A phenylalanine on a helix is the most distinctive residue of this site, which also takes in nearby strands and a loop. The target is a DUF448 domain-containing protein from Actinomycetota, possibly a single domain of it, and the binder is a nanobody. Every structure and outcome here is computed by a model, and none has been tested experimentally.

Target sequence: MTTSDTRTAVPERTCIGCRRHRPQSEMIRCALSAHVATVSRTAAGRGAWLCSYECFRTAERKKAFERAWKASISAAIVRDLDEKVRFAFEGVIINMEQFSSTKG

Starting nanobody: QVQLQESGGGLVQAGGSLRLSCAASGNISSINGMGWYRQAPGKEREFVAAINKDNLALYADSVKGRFTISRDNAKNTVYLQMNSLKPEDTAVYYCASFLDDYWGQGTQVTVSS

Predicted starting complex, target first:
């Protein structure tokens, strides 16, 4: 039997907020190029991957973008990126209300 | 595999209006948001506006109050209503997915003074 599985090799990326490995299809990519931060899978520059808006806020607090891009990030850049990252995740709603967080 | 097809570009005088359309087909359920980018000669491509599946919109500062993005989910079509056009709005306008690497071929918008 010959099989061709076109979905077996989805690249994984590490979220800079929570450090978990996730398929990149579940994440967004932020890049910094020439003083412009953008949400894009194809823009030039080193990518920083995020799996949620909460992880964006964590990465900002921990200065993870500055480490990943080896550059200072101005408040204006952070604000612009915040708007775009929030926009990107508001269209994908994960309802976790019935999921208990108790764990042994 | 997503195909994006733009229409509605053209020549218009400053102060005028145009409406761009972008029809999407193919495996469009994987797209988080759709939007418009533009590129003027000699400049880098810039974000214009995007709309997500919940009809929330994001605009570049340079077009707020003049441009309106909307979506017809039944037709899988995104529209850009461009009012109060200025010569600096002259560019090739591209329909694109916001997060994914799907792009239309572009439509020319030329605003004469």
């Amino acid at each position: 039997m010959t099989t061709s599985d076109t979905r077996t090799a989805v690249p994984e990326r590490t979220c800079i907020g929570c450090r978990r490995h996730r398929p990149q299809s579940e994440m967004i990519r932020c890049a910094l190029s020439a003083h412009v931060a953008t949400v894009s899978r194809t823009a030039a520059g080193r990518g920083a991957w995020l799996c949620s808006y909460e992880c964006f806020r964590t990465a900002e607090r921990k200065k993870a973008f500055e480490r990943a891009w080896k550059a200072s990030i101005s408040a204006a850049i952070v604000r612009d990126l915040d708007e775009k990252v929030r926009f990107a995740f508001e269209g994908v709603i994960i309802n976790m209300e019935q999921f208990s967080s108790t764990k042994g | 595999q997503v195909q994006l097809q733009e229409s509605g570009g053209g020549l218009v005088q400053a102060g005028g209006s145009l409406r761009l359309s972008c029809a999407a087909s193919g495996n469009i359920s994987s797209i988080n948001g759709m939007g418009w980018y533009r590129q003027a000669p000699g400049k880098e491509r810039e974000f214009v506006a995007a709309i997500n599946k919940d009809n929330l919109a994001l605009y570049a500062d340079s077009v707020k109050g003049r441009f309106t993005i909307s979506r017809d989910n039944a037709k899988n079509t995104v529209y850009l209503q461009m009012n109060s056009l200025k010569p600096e709005d002259t560019a090739v306008y591209y329909c694109a997915s916001f997060l994914d690497d799907y792009w239309g071929q572009g439509t020319q918008v030329t605003v004469s003074s």

Numbering runs sequentially along each chain, without an antibody scheme. Swaps are always in the binder, and each design is built from and compared with the reference, the best design so far. At first, that is the starting nanobody.

What happens with Ala57Met in CDR2 and Phe98Gln in CDR3? The result is a large predicted loss. The binder's Ala57 only grazes target Phe87, but its Phe98 lies against target Val39, Lys84, Phe87 and Ala88. Polar glutamine probably fills that largely hydrophobic patch poorly, although the model cannot place this design reliably and either swap could contribute.

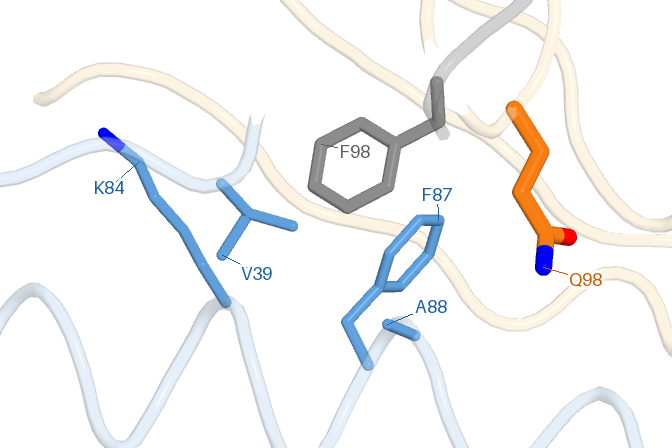
Phe98Gln overlaid on the earlier pose near target Val39, Lys84, Phe87 and Ala88, with the old side chain gray, the new one orange and target residues blue. Dashes in these pictures mark polar contacts in a single prediction; some don't hold up in repeat predictions, and the text doesn't count them.

How does the CDR2 pair Asn52Arg and Lys53Leu fare? It is predicted to weaken binding. In the reference, Asn52 rests on target Phe87 and Gly91, while Lys53 just reaches Gly91. No dependable pose emerges for the new design. Arginine may be too long for a position so close to the helix.

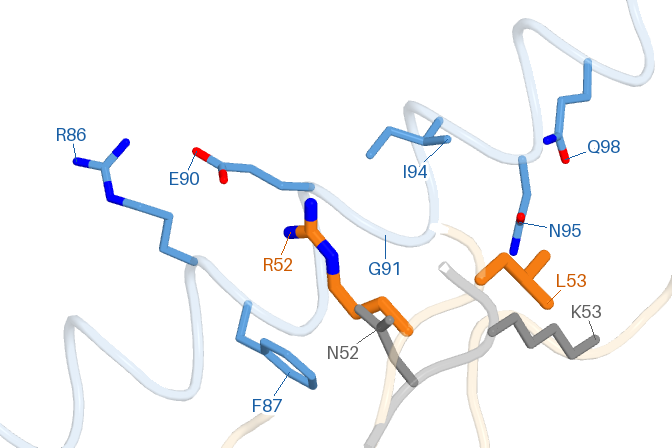
Asn52Arg and Lys53Leu near target Arg86, Phe87, Glu90 and Gly91.

What about Ile51Gln with Ala57Ser, also in CDR2? The design ranks far lower. Both original residues merely brush target Phe87, and the new binding arrangement is uncertain, so the contacts do not explain the drop. Isoleucine at this position usually faces a nanobody's core, where a polar replacement could unsettle the loop.

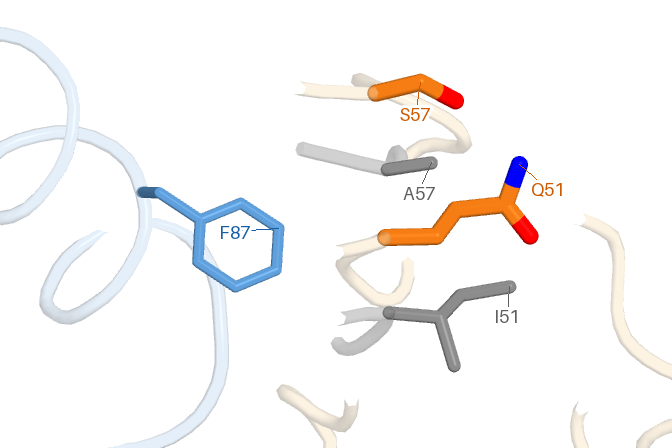
Ile51Gln and Ala57Ser beside target Phe87.

What follows from Phe98Tyr and Asp101Gln in CDR3? The predicted effect is strongly negative, with no trustworthy pose. Tyrosine adds a hydroxyl to the ring that sits among target Val39, Lys84, Phe87 and Ala88. Glutamine removes a negative charge that lies against target Thr42, next to the positive Arg41. Either change might be costly.

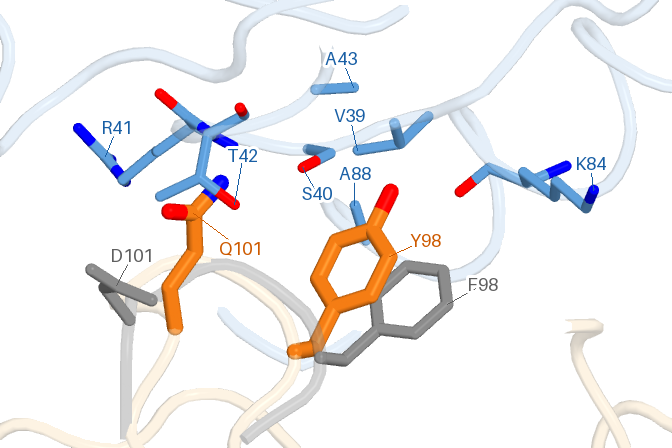
Phe98Tyr and Asp101Gln overlaid on the earlier pose near target Val39, Arg41, Thr42, Lys84 and Ala88.

Where do Asp54Val in CDR2 and Leu99Ala in CDR3 leave the binder? It is less likely to bind, by the model, and its position is unresolved. Asp54 makes only glancing contact with target Glu90 and Gly91, whereas Leu99 nestles against target Ile28 and Ala88. Trimming leucine to alanine plausibly gives up useful hydrophobic contact.

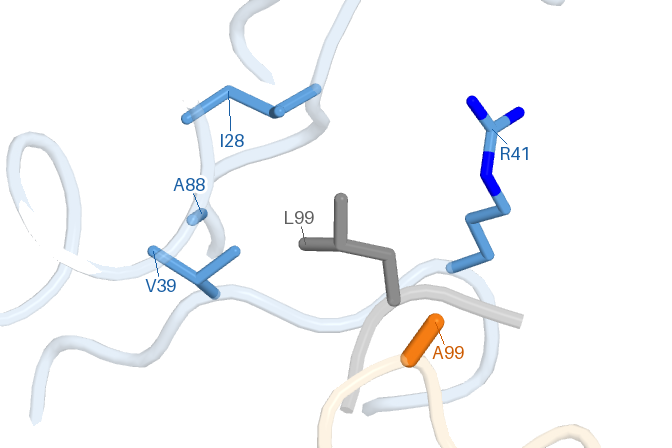
Leu99Ala near target Ile28, Val39, Arg41 and Ala88.

How do Asp54Gly and Leu56Phe in CDR2 compare with the reference? They give a predicted loss. Both positions are peripheral, with Asp54 skimming target Glu90 and Gly91, and Leu56 skimming target Phe87 and Glu90. Glycine could loosen the loop, and a ring offers little to a glutamate, but without a reliable pose the cause stays open.

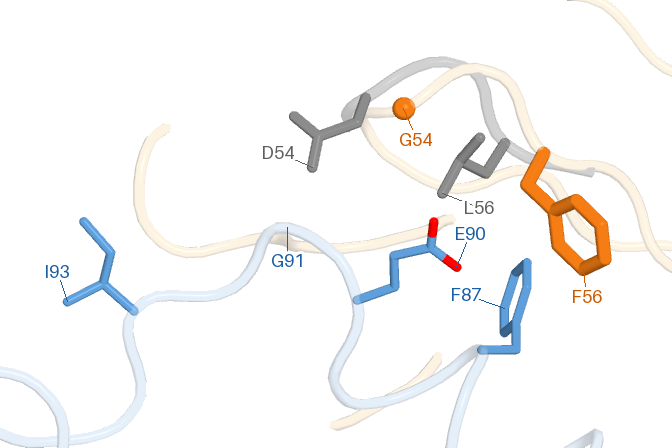
Asp54Gly and Leu56Phe near target Phe87, Glu90 and Gly91.

What is the effect of Asn32His in CDR1 with Asp101Met in CDR3? The pair is predicted to weaken binding greatly. In the reference, Asn32 touches target Val92 and Asp101 touches target Thr42. The model finds no convincing fit afterward. Histidine may crowd the helix, or the lost charge near target Arg41 may matter, as it might with Asp101Gln.

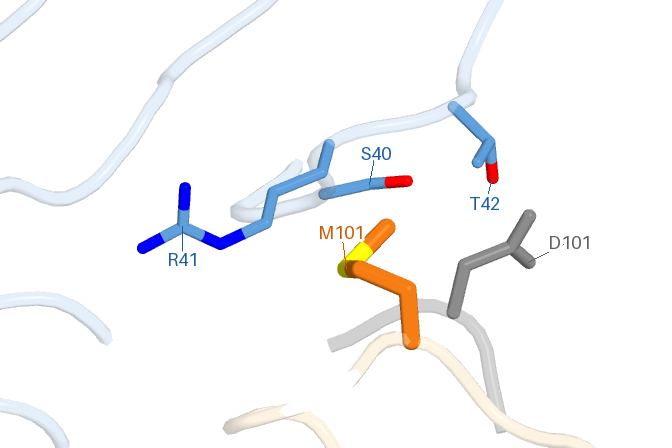
Asp101Met overlaid on the earlier pose near target Ser40, Arg41 and Thr42.

What do Ala50Thr and Leu58His do in CDR2? The design ranks much lower and has no well-defined pose. Both original side chains press on target Phe87, and Leu58 also lies along target Glu83 and Lys84. Threonine adds bulk and histidine adds polarity, either of which could spoil a close nonpolar fit around the ring.

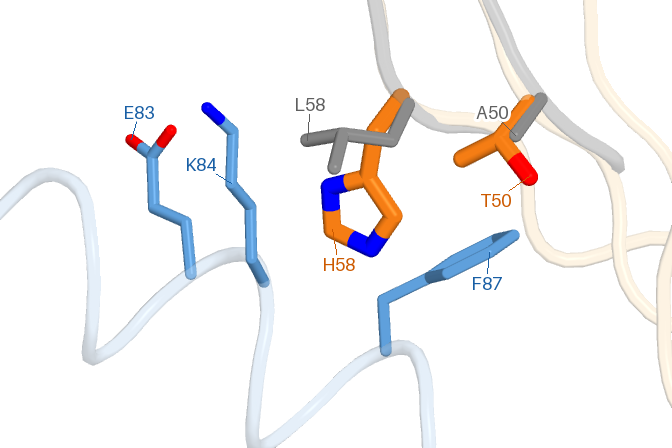
Ala50Thr and Leu58His overlaid on the earlier pose near target Glu83, Lys84 and Phe87.

And Asn52Phe with Ala57Trp, again in CDR2? These bring a steep predicted loss. The original Asn52 meets target Phe87 and Gly91, and Ala57 sits at the fringe of Phe87. Aromatic rings can pair well, but here there may be no room for them. With the new pose undetermined, crowding remains an inference.

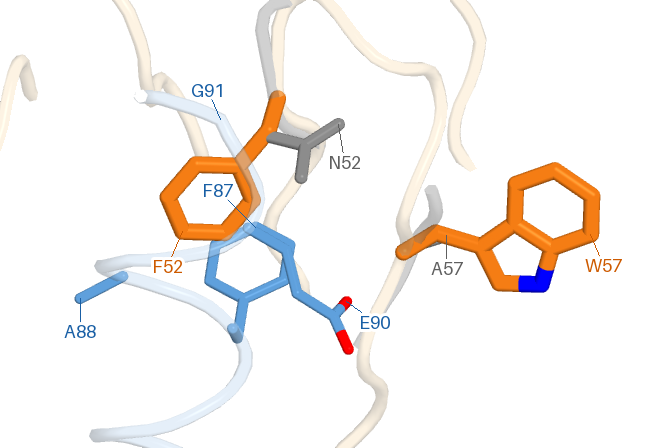
Asn52Phe and Ala57Trp overlaid on the earlier pose near target Phe87, Ala88, Glu90 and Gly91.

How does the model judge Asp54Tyr in CDR2 with Leu99Trp in CDR3? It finds the design far less likely to bind and cannot settle its placement. Tyrosine replaces a light contact with target Glu90 and Gly91, while tryptophan must fit where leucine meets target Ile28 and Ala88. Together with Leu99Ala, this hints at a leucine-sized space, though both designs also alter binder position 54.

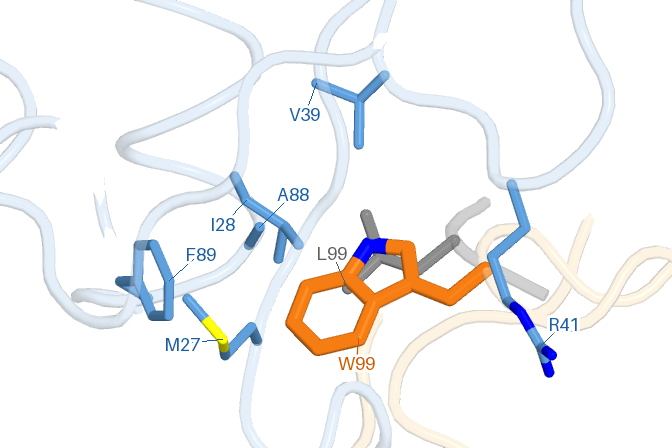
Leu99Trp near target Ile28, Val39, Arg41 and Ala88.

What comes of Ser29Tyr in CDR1 and Asp100Gln in CDR3? A large predicted gain makes this the new reference. Binder position 29 has no lasting target contact before or after. Asp100 gives up its salt bridge with target Arg41, and Gln100 instead rests on and hydrogen-bonds to target Ser40, with a backbone hydrogen bond to target Thr42.

The pose shifts, and the binder's Asp101 leaves Thr42 to take over the salt bridge with Arg41. CDR3 thus gains hydrogen bonds while keeping a charge pair. That is a plausible explanation, although neither swap is tested alone.

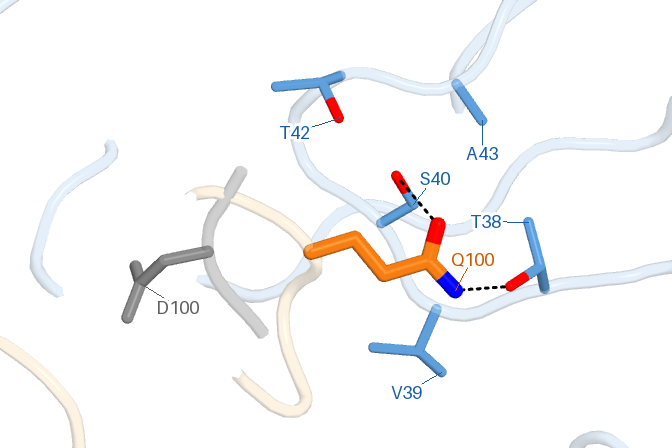
Asp100Gln near target Val39, Ser40 and Thr42, with the old binder overlaid on the new pose.

What changes with Met34Leu in CDR1 and Leu56Arg in CDR2? The pair is predicted to strengthen binding, and both swaps carry forward into the reference. Neither residue at binder position 34 holds a contact with the target. Leu56 barely reaches target Phe87 and Glu90, whereas Arg56 forms a salt bridge with Glu90. A long, positive side chain suits this acidic edge, though Leu34 could also help from within the fold.

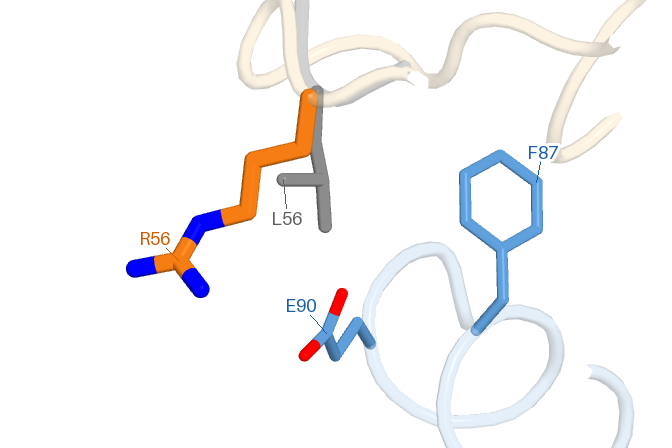
Leu56Arg near target Phe87 and Glu90.

How do Ile51Thr and Leu58Tyr in CDR2 turn out? The predicted effect is sharply negative, and the pose becomes uncertain. Ile51 hardly meets target Phe87, while Leu58 covers target Glu83, Lys84 and Phe87. Tyrosine, like histidine earlier, may fit that surface less well than leucine, or threonine may weaken the loop's support.

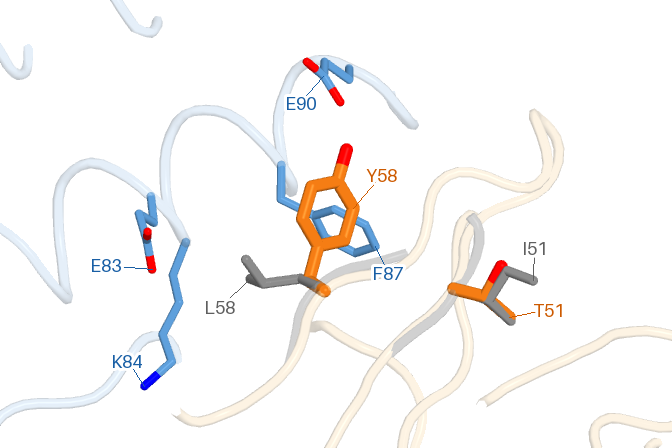
Ile51Thr and Leu58Tyr overlaid on the earlier pose near target Glu83, Lys84, Phe87 and Glu90.

What happens when CDR3 takes Phe98Tyr and Leu99Val? The design ranks far lower. Tyr98 keeps target Val39, Phe87 and Ala88 but loses Lys84. In the current reference, Leu99 lies against target Ile28 and Arg41, with a hydrogen bond between its backbone and that of Arg41. Val99 keeps Ile28 and a backbone hydrogen bond, but leans on target Ala88 instead of Arg41.

The pose also moves, separating the binder's framework Phe47 from target Lys84 and its Gln100 from target Ser40. Modest changes in shape appear to cost contacts elsewhere.

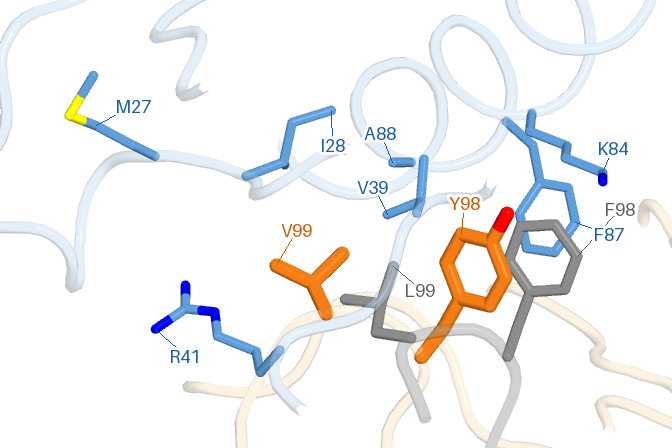
Phe98Tyr and Leu99Val near target Ile28, Val39, Arg41, Lys84, Phe87 and Ala88.

What about Ala50Arg in CDR2 with Leu99Arg in CDR3? The binder is much less likely to bind, by the model, which offers no reliable pose. One arginine replaces the small alanine against target Phe87. The other replaces the leucine against target Ile28 and Arg41, bringing like charges together. Crowding and repulsion are both plausible.

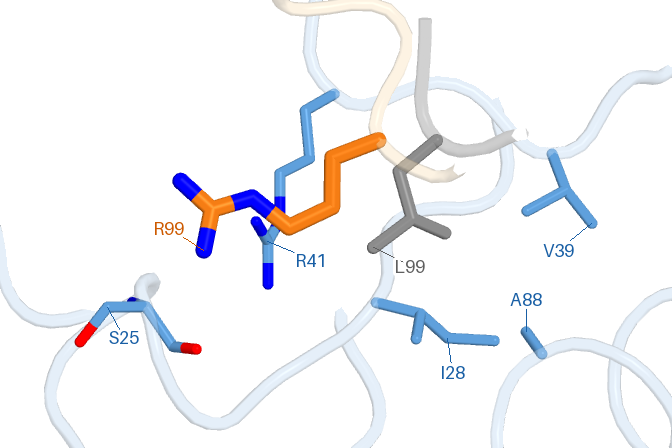
Leu99Arg overlaid on the earlier pose near target Ile28, Val39, Arg41 and Ala88.

What results from Gly33Ala in CDR1 and Asp54Leu in CDR2? The pair gives a predicted gain and becomes the reference. Gly33 has no steady target contact, but the added methyl of Ala33 reaches target Phe87. Asp54 only brushes target Glu90, while Leu54 settles onto Glu90 and Gly91. The binder's Asn52 also gains a hydrogen bond to Glu90, and its Arg56 now lies against that residue.

Closer packing and the removal of an acid beside Glu90 may both help. Valine, glycine and tyrosine also remove that acid, yet their designs rank lower, with different partner swaps and an earlier reference. Charge removal alone therefore guarantees nothing.

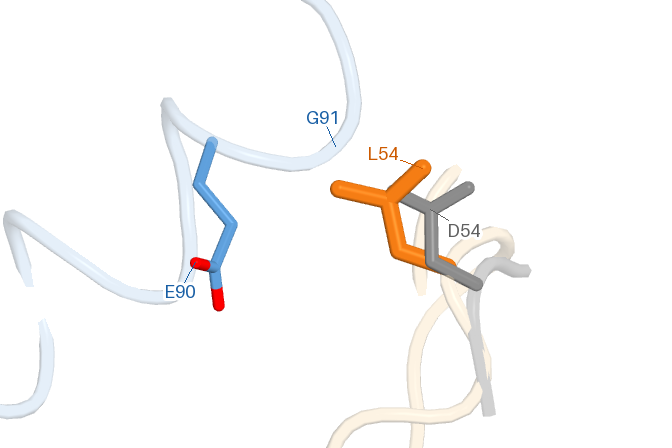
Asp54Leu against target Glu90 and Gly91.

This design is the best overall, carrying Ser29Tyr, Gly33Ala, Met34Leu, Asp54Leu, Leu56Arg and Asp100Gln. It ranks far higher than the starting nanobody, and the model is confident in its interface.

Final nanobody: QVQLQESGGGLVQAGGSLRLSCAASGNIYSINALGWYRQAPGKEREFVAAINKLNRALYADSVKGRFTISRDNAKNTVYLQMNSLKPEDTAVYYCASFLQDYWGQGTQVTVSS

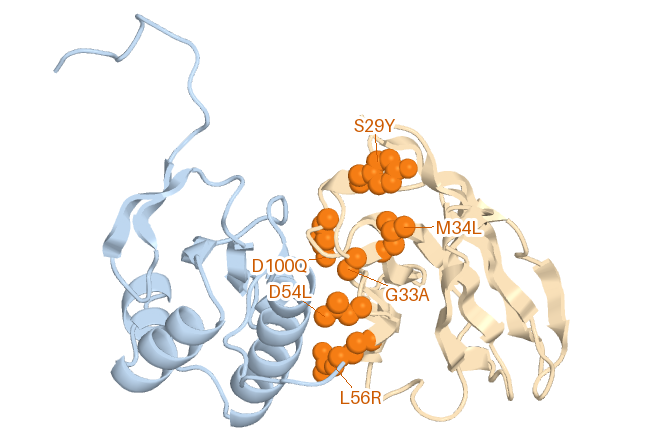
The final complex, with the target pale blue, the binder pale orange and side chains that differ from the start as orange spheres.

What does this target want from a binder? Since the swaps come in pairs, each preference is an inference. The predictions favor a close, mostly nonpolar fit around target Phe87, built from the binder's small Ala33 and Ala50, compact Asn52, Leu58 and Phe98. The binder's Phe47 rests on target Lys84, and its Asn32 hydrogen-bonds to the backbone of target Ala88.

Around target Glu90, they favor a hydrogen-bond donor at binder position 52, leucine at 54 and a positive side chain at 56, although Arg56 also comes near the like charge of target Arg86. Along the target's strands and loop, they favor the binder's Leu99 against Ile28 and Arg41, a neutral, hydrogen-bonding Gln100 at Ser40 and Thr42, and an acidic Asp101 paired with Arg41.

The predictions argue against bulkier residues at binder positions 50 and 52, polar replacements at 51, 58 and 98, changes in size or charge at 99, and loss of the acid at 101.